Substitutions in an antibody Fv directed at a DUF6299 domain-containing protein

Target, a DUF6299 domain-containing protein or one domain of it: MRVSTRRLTVTALSALAAATAFTAPADARSHENSISVQEVGHISEDGHVTLYGTYACAPSSPRGVQIQLTLAQDATRLGFGGEEAVCDGREHDWSASASLELVDVHPGAAGAQARLQAASLNSGFGVRVSYLAQAERDIVLEEKHR

Starting Fv: VH: QVQLQESGPGLVKPSETLSLTCTVSGFSVSLYDLHWVRQAPGKGLEWLGVIFGSGKTKYNTPFTSRLTISVDTSKNQFSLKLSSVTAADTAVYYCARSIFVSLKHWGQGTLVTVSS VL: EIVLTQSPDFQSVTPKEKVTITCRASQSVDDFLHWYQQKPDQSPKLLIKHASETVSGIPSRFSGSGSGTDFTLTINSLEAEDAATYYCQQSNIYPFTFGQGTKLEIK

The predicted pose of the binder on its target:
Amino acid sequence: MRVSTRRLTVTALSALAAATAFTAPADARSHENSISVQEVGHISEDGHVTLYGTYACAPSSPRGVQIQLTLAQDATRLGFGGEEAVCDGREHDWSASASLELVDVHPGAAGAQARLQAASLNSGFGVRVSYLAQAERDIVLEEKHR
Amino acid sequence: QVQLQESGPGLVKPSETLSLTCTVSGFSVSLYDLHWVRQAPGKGLEWLGVIFGSGKTKYNTPFTSRLTISVDTSKNQFSLKLSSVTAADTAVYYCARSIFVSLKHWGQGTLVTVSS
Amino acid sequence: EIVLTQSPDFQSVTPKEKVTITCRASQSVDDFLHWYQQKPDQSPKLLIKHASETVSGIPSRFSGSGSGTDFTLTINSLEAEDAATYYCQQSNIYPFTFGQGTKLEIK
Repeated sequence: MRVSTRRLTVTALSALAAATAFTAPADARSHENSISVQEVGHISEDGHVTLYGTYACAPSSPRGVQIQLTLAQDATRLGFGGEEAVCDGREHDWSASASLELVDVHPGAAGAQARLQAASLNSGFGVRVSYLAQAERDIVLEEKHR
Repeated sequence: QVQLQESGPGLVKPSETLSLTCTVSGFSVSLYDLHWVRQAPGKGLEWLGVIFGSGKTKYNTPFTSRLTISVDTSKNQFSLKLSSVTAADTAVYYCARSIFVSLKHWGQGTLVTVSS
Repeated sequence: EIVLTQSPDFQSVTPKEKVTITCRASQSVDDFLHWYQQKPDQSPKLLIKHASETVSGIPSRFSGSGSGTDFTLTINSLEAEDAATYYCQQSNIYPFTFGQGTKLEIK
């Protein structure tokens, strides 16, 4: 299984907003954590599924926040992702791909869950996963030529 | 607005086939996983099975020989047939749609009584 | 098939108190464990998904925790309208299964 992240787009510096003196929209930075999944995902001819969406997380977030995906189709479940999020309070695009070599996933209806999650040590020895944001969506997987 | 509504006979004789239809609105039956769940009077919930968007099905083990779930895309409906019923099949029957893998949208339920 | 065992089967509770209901799975369901509320003569209503995720429109006094085999639904500061039967349900492995239910009454 191959997992990769696509389209962590441009961490544009906020310096332009400061240069204009009136305005980064303060509301763009009053930053509830969020994640979304785009309604259409793609299956490539070389046997990869790709999902897409957006996310935002606050600068006060723990280090190592990751995007985690689960795709469900029929009785099949496929987990992938795990790329680190940029938590700067701004919205970012995400994309992530996985190989379908070992799983039966095909064009058509599917379900997806996306999470922004962080791992931390409990007091003592355990690892605790916390979810900064989560979304589930019914999606459609389409073939993508090329 | 997502809505599901069960319909069918409220009384079925023993040994006959129980047949129910779920009519849906606000979505296409061909794009979602669609479930049947039942509840005998005074008892808990029992998952019967699912038809996936692909048309494949999974049934709960006790029902594999008696249960058929099918879809009619032209009517935007899916259905349940349960053959060879007994009094133990008396229950409220619910249709439901999952979002991802949790059962978010439910019909109101319809009581089916199996009695001579 | 995965058996879900809830505790307690029945509980009579004073309003404003904290209520805890447990669900134990016979084998791991990861976090594919969901909680439903059912009031008399109504359809089940999804309360908590994936062990601990909130559902839109559900009061914040409901919360869930756990993973693997041991799960808990908590109602902080019980309200009178919370009198209902509560079910856990797993979606990790087909067939999907429900716990036997926990009935809460108000005293």

The site consists of target strands bearing Thr70, Ala72, Arg77, Gly111 to Gln113, Arg115, Glu136 and Asp138, together with loop residues such as Asp74, Ala75 and Asp104. Small, uncharged residues thus lie among charged ones, several of them acidic. Binder residues are marked VH or VL, and unmarked residues belong to the target. Numbering is sequential along each chain. All structures and binding outcomes are computational estimates, and none has been measured.

The first variant carries VH F100L in CDR-H3, where the phenylalanine rests against Thr70, Ala72, Gly111, Ala112, Gln113 and Glu136. It is a far poorer predicted binder than the starting Fv, which remains the working design. No reliable complex is obtained. Branched leucine probably cannot cover this patch as a flat ring does.

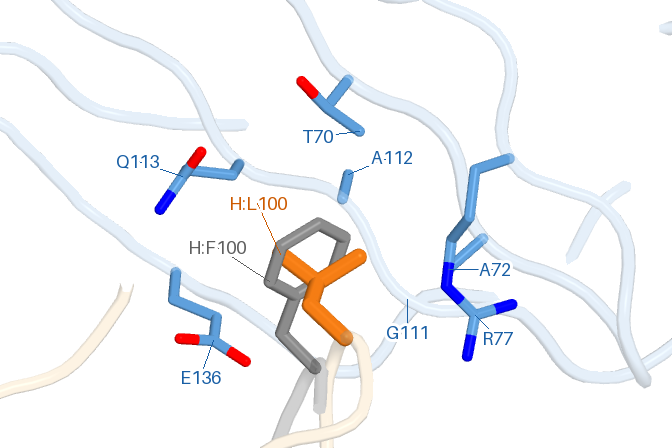
VH F100L is shown with Thr70, Ala72, Gly111, Gln113 and Glu136, with the old side chain gray, the new one orange and target residues blue. These views use one predicted model apiece and draw its polar contacts as dashes; the discussion ignores those that don't recur across predictions.

VH G53Y/VL Y94T changes a CDR-H2 glycine that grazes Ala109 and a CDR-L3 tyrosine that lies against Ala75. The predicted effect is strongly negative, and the pair is dropped. The Fv cannot be placed with confidence. Crowding at the former glycine or loss of the VL ring could each be responsible.

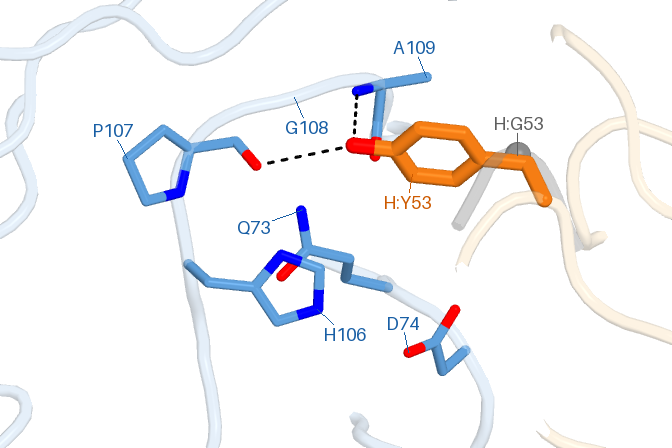
VH G53Y is shown with Asp74, His106, Pro107 and Ala109.

In VH L31R/VL F32Y, both original residues make only glancing contact, the CDR-H1 leucine with Ala109 and the CDR-L1 phenylalanine with Arg77. This variant is a better predicted binder and becomes the working design. VH Arg31 settles against Val140, while VL Tyr32 brushes Thr70, Arg77 and Gln113. Salt bridges from VH Arg97 to Asp138 and from VL Glu53 to Arg115 disappear. Arginine's longer reach may explain the gain, but neither substitution is tested alone.

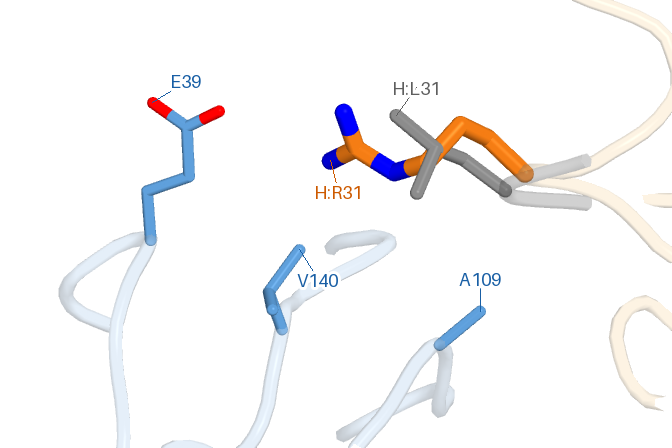
VH L31R is shown with Glu39, Ala109 and Val140.

VH Y32F/F100M removes the hydroxyl from a CDR-H1 tyrosine lying against Asp138 and replaces the CDR-H3 ring over the Gly111 patch. The result is a poorer predicted binder, which is not kept. Both new residues retain their predecessors' partners, so the contacts do not explain the decline. Flexible methionine may fit less snugly, or the hydroxyl may matter.

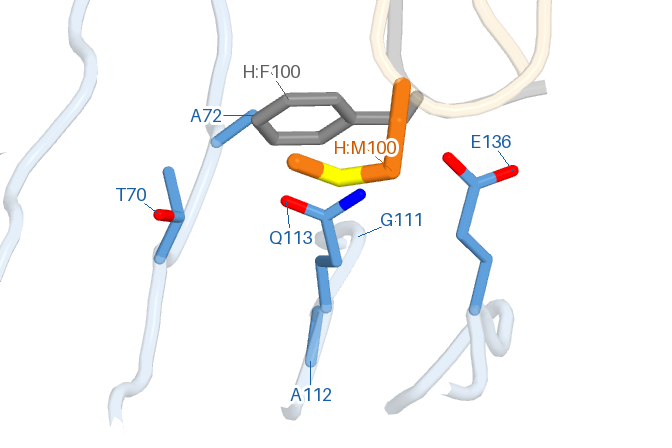
VH F100M is shown with Thr70, Ala72, Gly111 and Gln113, with the old binder laid onto the new pose.

VH S30V/F100N alters a CDR-H1 serine that skims Ala109, along with the same phenylalanine. Here the predicted effect is strongly negative, and the working design stands. No dependable binding pose emerges. Short, polar asparagine seems ill suited to replacing a broad nonpolar surface, although the valine may also contribute.

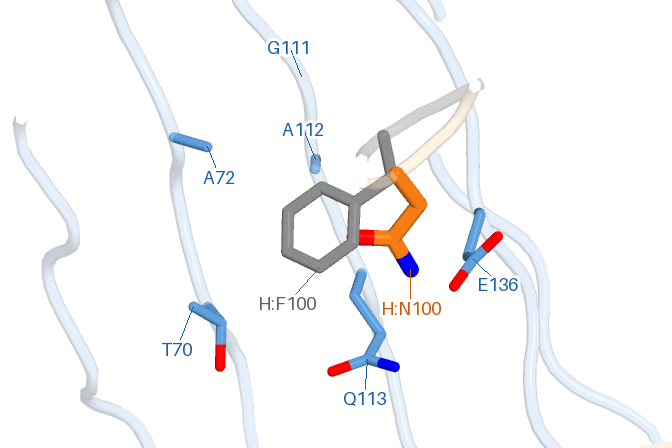
VH F100N is shown with Thr70, Ala72, Gly111 and Gln113, with the variant laid onto the earlier design's pose.

VH F52H replaces a CDR-H2 phenylalanine that leans on the loop residues Asp74 and Ala75. The variant is a much poorer predicted binder and is set aside. Histidine keeps Asp74 but loses Ala75, while the salt bridge from VL Glu53 to Arg115 returns. A smaller, more polar ring probably covers the alanine methyl group less well.

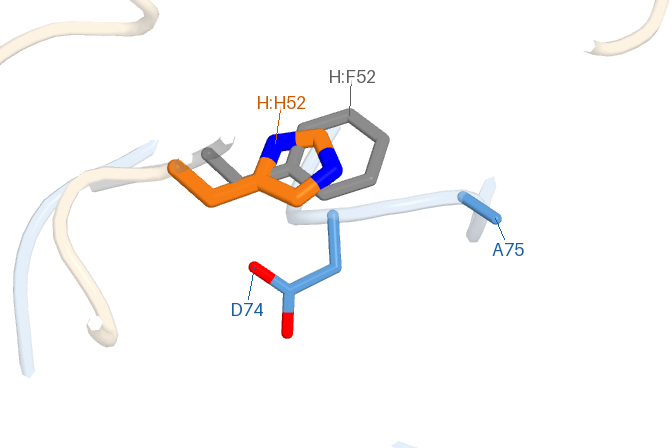
VH F52H is shown with Asp74 and Ala75.

VL K49I/Y94V changes a framework lysine that both touches Glu136 and forms a salt bridge with it, plus the tyrosine beside Ala75. The predicted effect is strongly negative, and neither substitution is retained. The modelled complex is too uncertain to assign contacts. Isoleucine cannot pair with a carboxylate and valine lacks tyrosine's reach, so either could account for the loss.

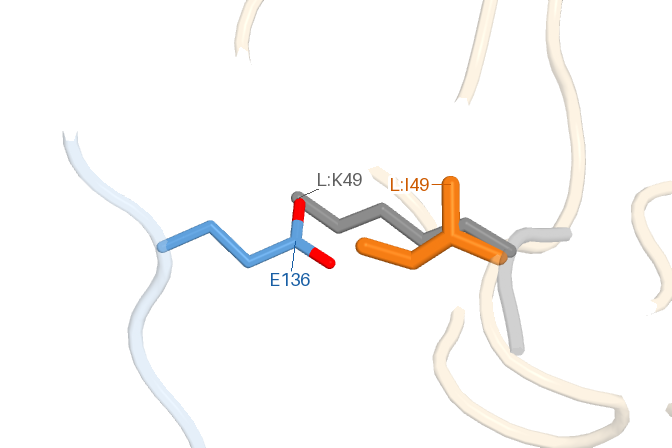
VL K49I is shown with Glu136, with the variant laid onto the earlier design's pose.

VL Y94M changes only the tyrosine that contacts Ala75. This yields a far poorer predicted binder, so the tyrosine stays. Methionine makes no consistent contact with the target, suggesting that a rigid ring is needed against this loop. Losing that ring may also have hurt the earlier variants with threonine or valine here.

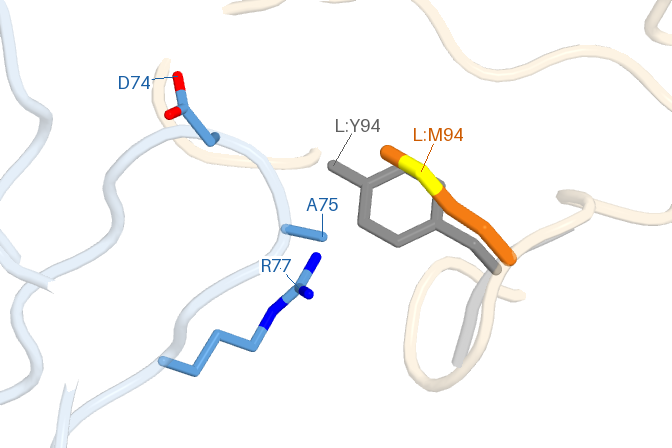
VL Y94M is shown with Asp74, Ala75 and Arg77.

VH F100Y adds a hydroxyl to the ring covering Thr70, Ala72 and Gly111 to Gln113. Its predicted effect is negative, and phenylalanine is kept. Tyrosine gains a backbone hydrogen bond with Asp138 but loses Thr70. The hydroxyl may shift the ring on a surface better matched to a wholly nonpolar one.

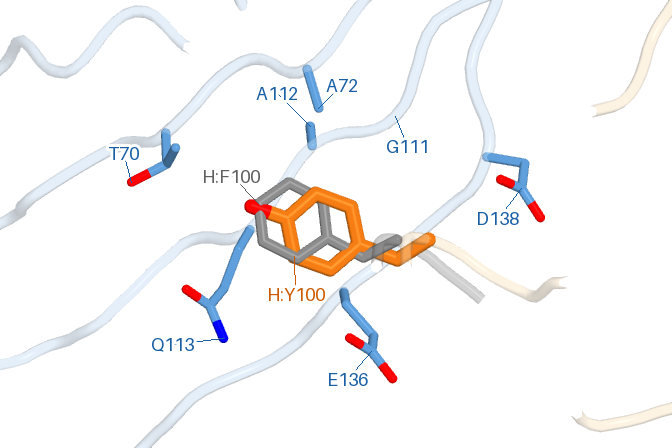
VH F100Y is shown with Thr70, Ala72, Gly111, Gln113 and Asp138.

VH R31W exchanges the arginine lying against Val140 for tryptophan. The variant is a poorer predicted binder and goes no further. Tryptophan contacts Ala109 as well as Val140, so lost contact is not the explanation. Arginine's charge or flexibility may better suit this partly acidic site.

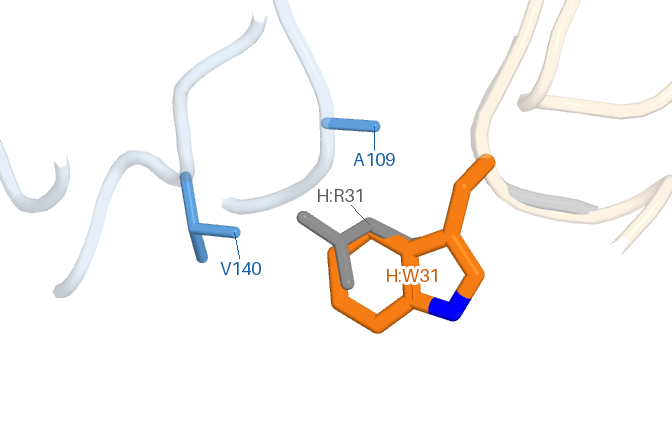
VH R31W is shown with Ala109 and Val140, with the old binder laid onto the new pose.

VL E53V replaces a CDR-L2 glutamate that touches Gln134 and sits near Glu136. The predicted effect is positive, and valine enters the working design. It retains Gln134, and VH Phe100 gains a backbone hydrogen bond to Asp138. Relief of repulsion from Glu136 is the likely cause, particularly as the glutamate had already lost its pairing with Arg115.

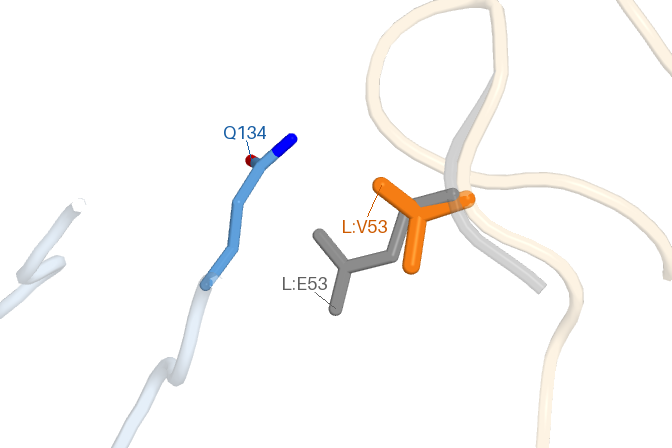
VL E53V is shown with Gln134, with the old binder laid onto the new pose.

VH Y32H substitutes the CDR-H1 tyrosine resting against Asp138. This gives a better predicted binder and is carried forward. Histidine keeps that contact and adds a hydrogen bond to Asp138, while VL Val53 loses touch with Gln134. The compact ring probably places a nitrogen donor where the aspartate can accept it, which neither tyrosine nor phenylalanine can do.

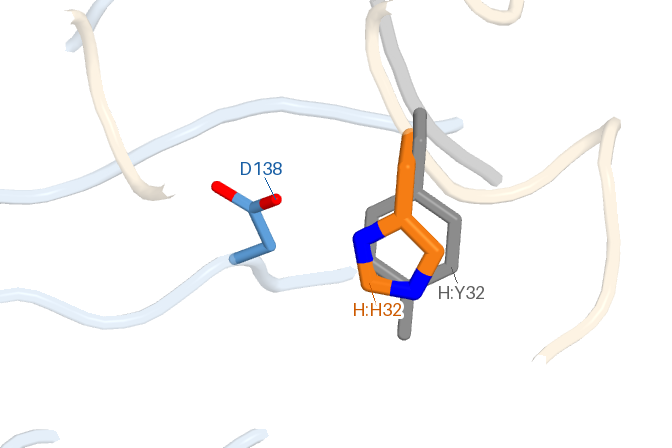
VH Y32H is shown with Asp138.

VL S52D/S56A changes two CDR-L2 serines, neither in stable contact with the target. The predicted effect is roughly neutral, and the serines remain. The new residues also make no lasting contact, which probably explains why they are tolerated.

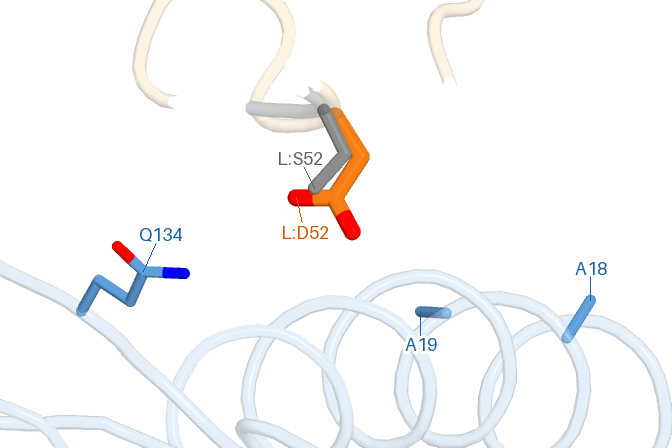
VL S52D is shown with Ala18, Ala19 and Gln134.

VH G53N/S54E alters the CDR-H2 glycine near Ala109 and the adjacent serine, which hydrogen-bonds to Asp74. A far poorer predicted binder results, and it is discarded. VH Asn53 meets Ala109, and VH Glu54 touches and hydrogen-bonds to His106 but brings its negative charge close to Asp74. Asp138 regains its salt bridge with VH Arg97 and loses its hydrogen bond with VH Phe100. Repulsion from Asp74 is a plausible cause, though replacing the glycine may also strain the loop.

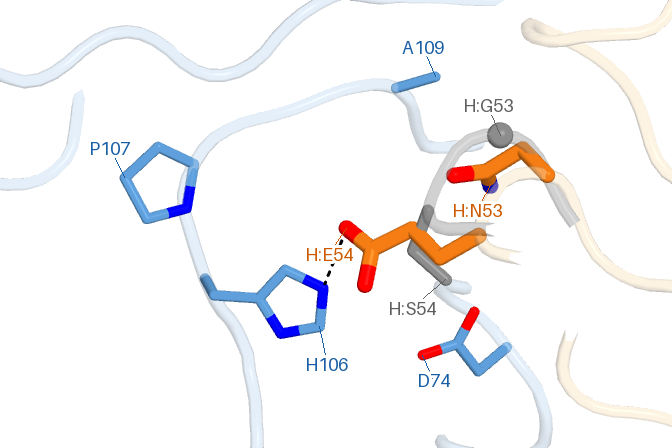
VH G53N/S54E is shown with Asp74, His106, Pro107 and Ala109.

VL D30L replaces a CDR-L1 aspartate that has no persistent target partner. Predicted binding is essentially unchanged, and the working design is kept. Leucine likewise finds no partner, suggesting that this position lies outside the interface.

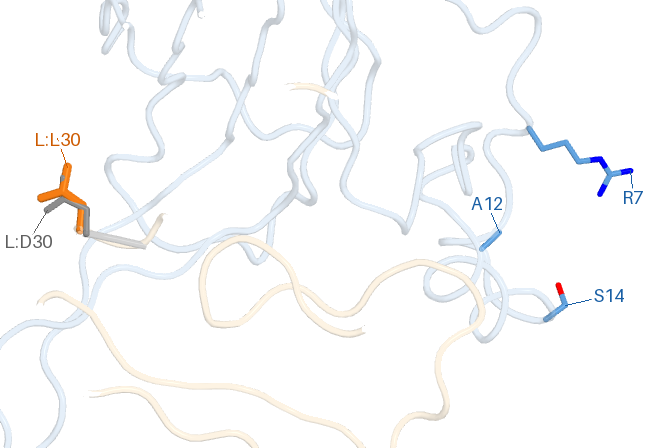
VL D30L is shown with Arg7, Ala12 and Ser14.

The best design overall carries VH L31R/Y32H and VL F32Y/E53V. It is a far better predicted binder than the starting Fv, and its interface is modelled with confidence.

Final Fv: VH: QVQLQESGPGLVKPSETLSLTCTVSGFSVSRHDLHWVRQAPGKGLEWLGVIFGSGKTKYNTPFTSRLTISVDTSKNQFSLKLSSVTAADTAVYYCARSIFVSLKHWGQGTLVTVSS VL: EIVLTQSPDFQSVTPKEKVTITCRASQSVDDYLHWYQQKPDQSPKLLIKHASVTVSGIPSRFSGSGSGTDFTLTINSLEAEDAATYYCQQSNIYPFTFGQGTKLEIK

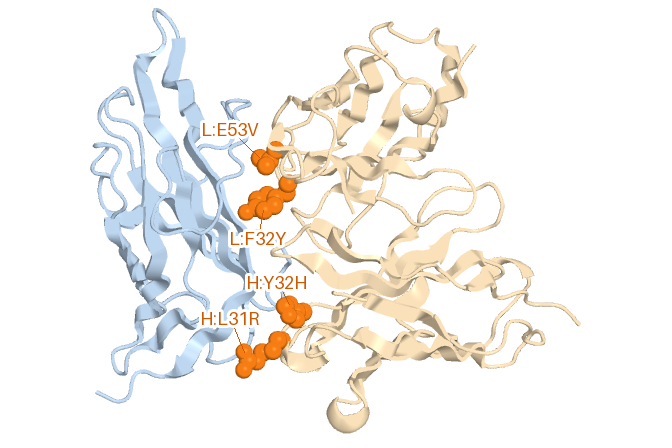
The final complex is shown with the target pale blue, the binder pale orange and side chains that differ from the start as orange spheres.

The predictions favor aromatic rings over this target's small residues: VH Phe100 on the strand patch around Ala72 and Gly111, and VH Phe52 and VL Tyr94 against Ala75. Around them, the favored design meets acidic residues with donors or positive charges, namely VH His32 at Asp138, VH Ser54 at Asp74, VH Lys56 at Asp74 and Asp104, and VL Lys49 at Glu136. Of these, only the histidine is tested in isolation. VL Asp31, never varied, pairs with Arg115. Arginine is preferred to tryptophan at VH 31, and uncharged valine to glutamate at VL 53.

The predictions disfavor replacing those aromatic residues, even conservatively, and placing carboxylates near Glu136 or, probably, Asp74. VH Gly53 is best left small, although that evidence comes only from paired substitutions. The changes tried at VL 30, 52 and 56 offer little, and an added contact alone does not ensure a better predicted binder.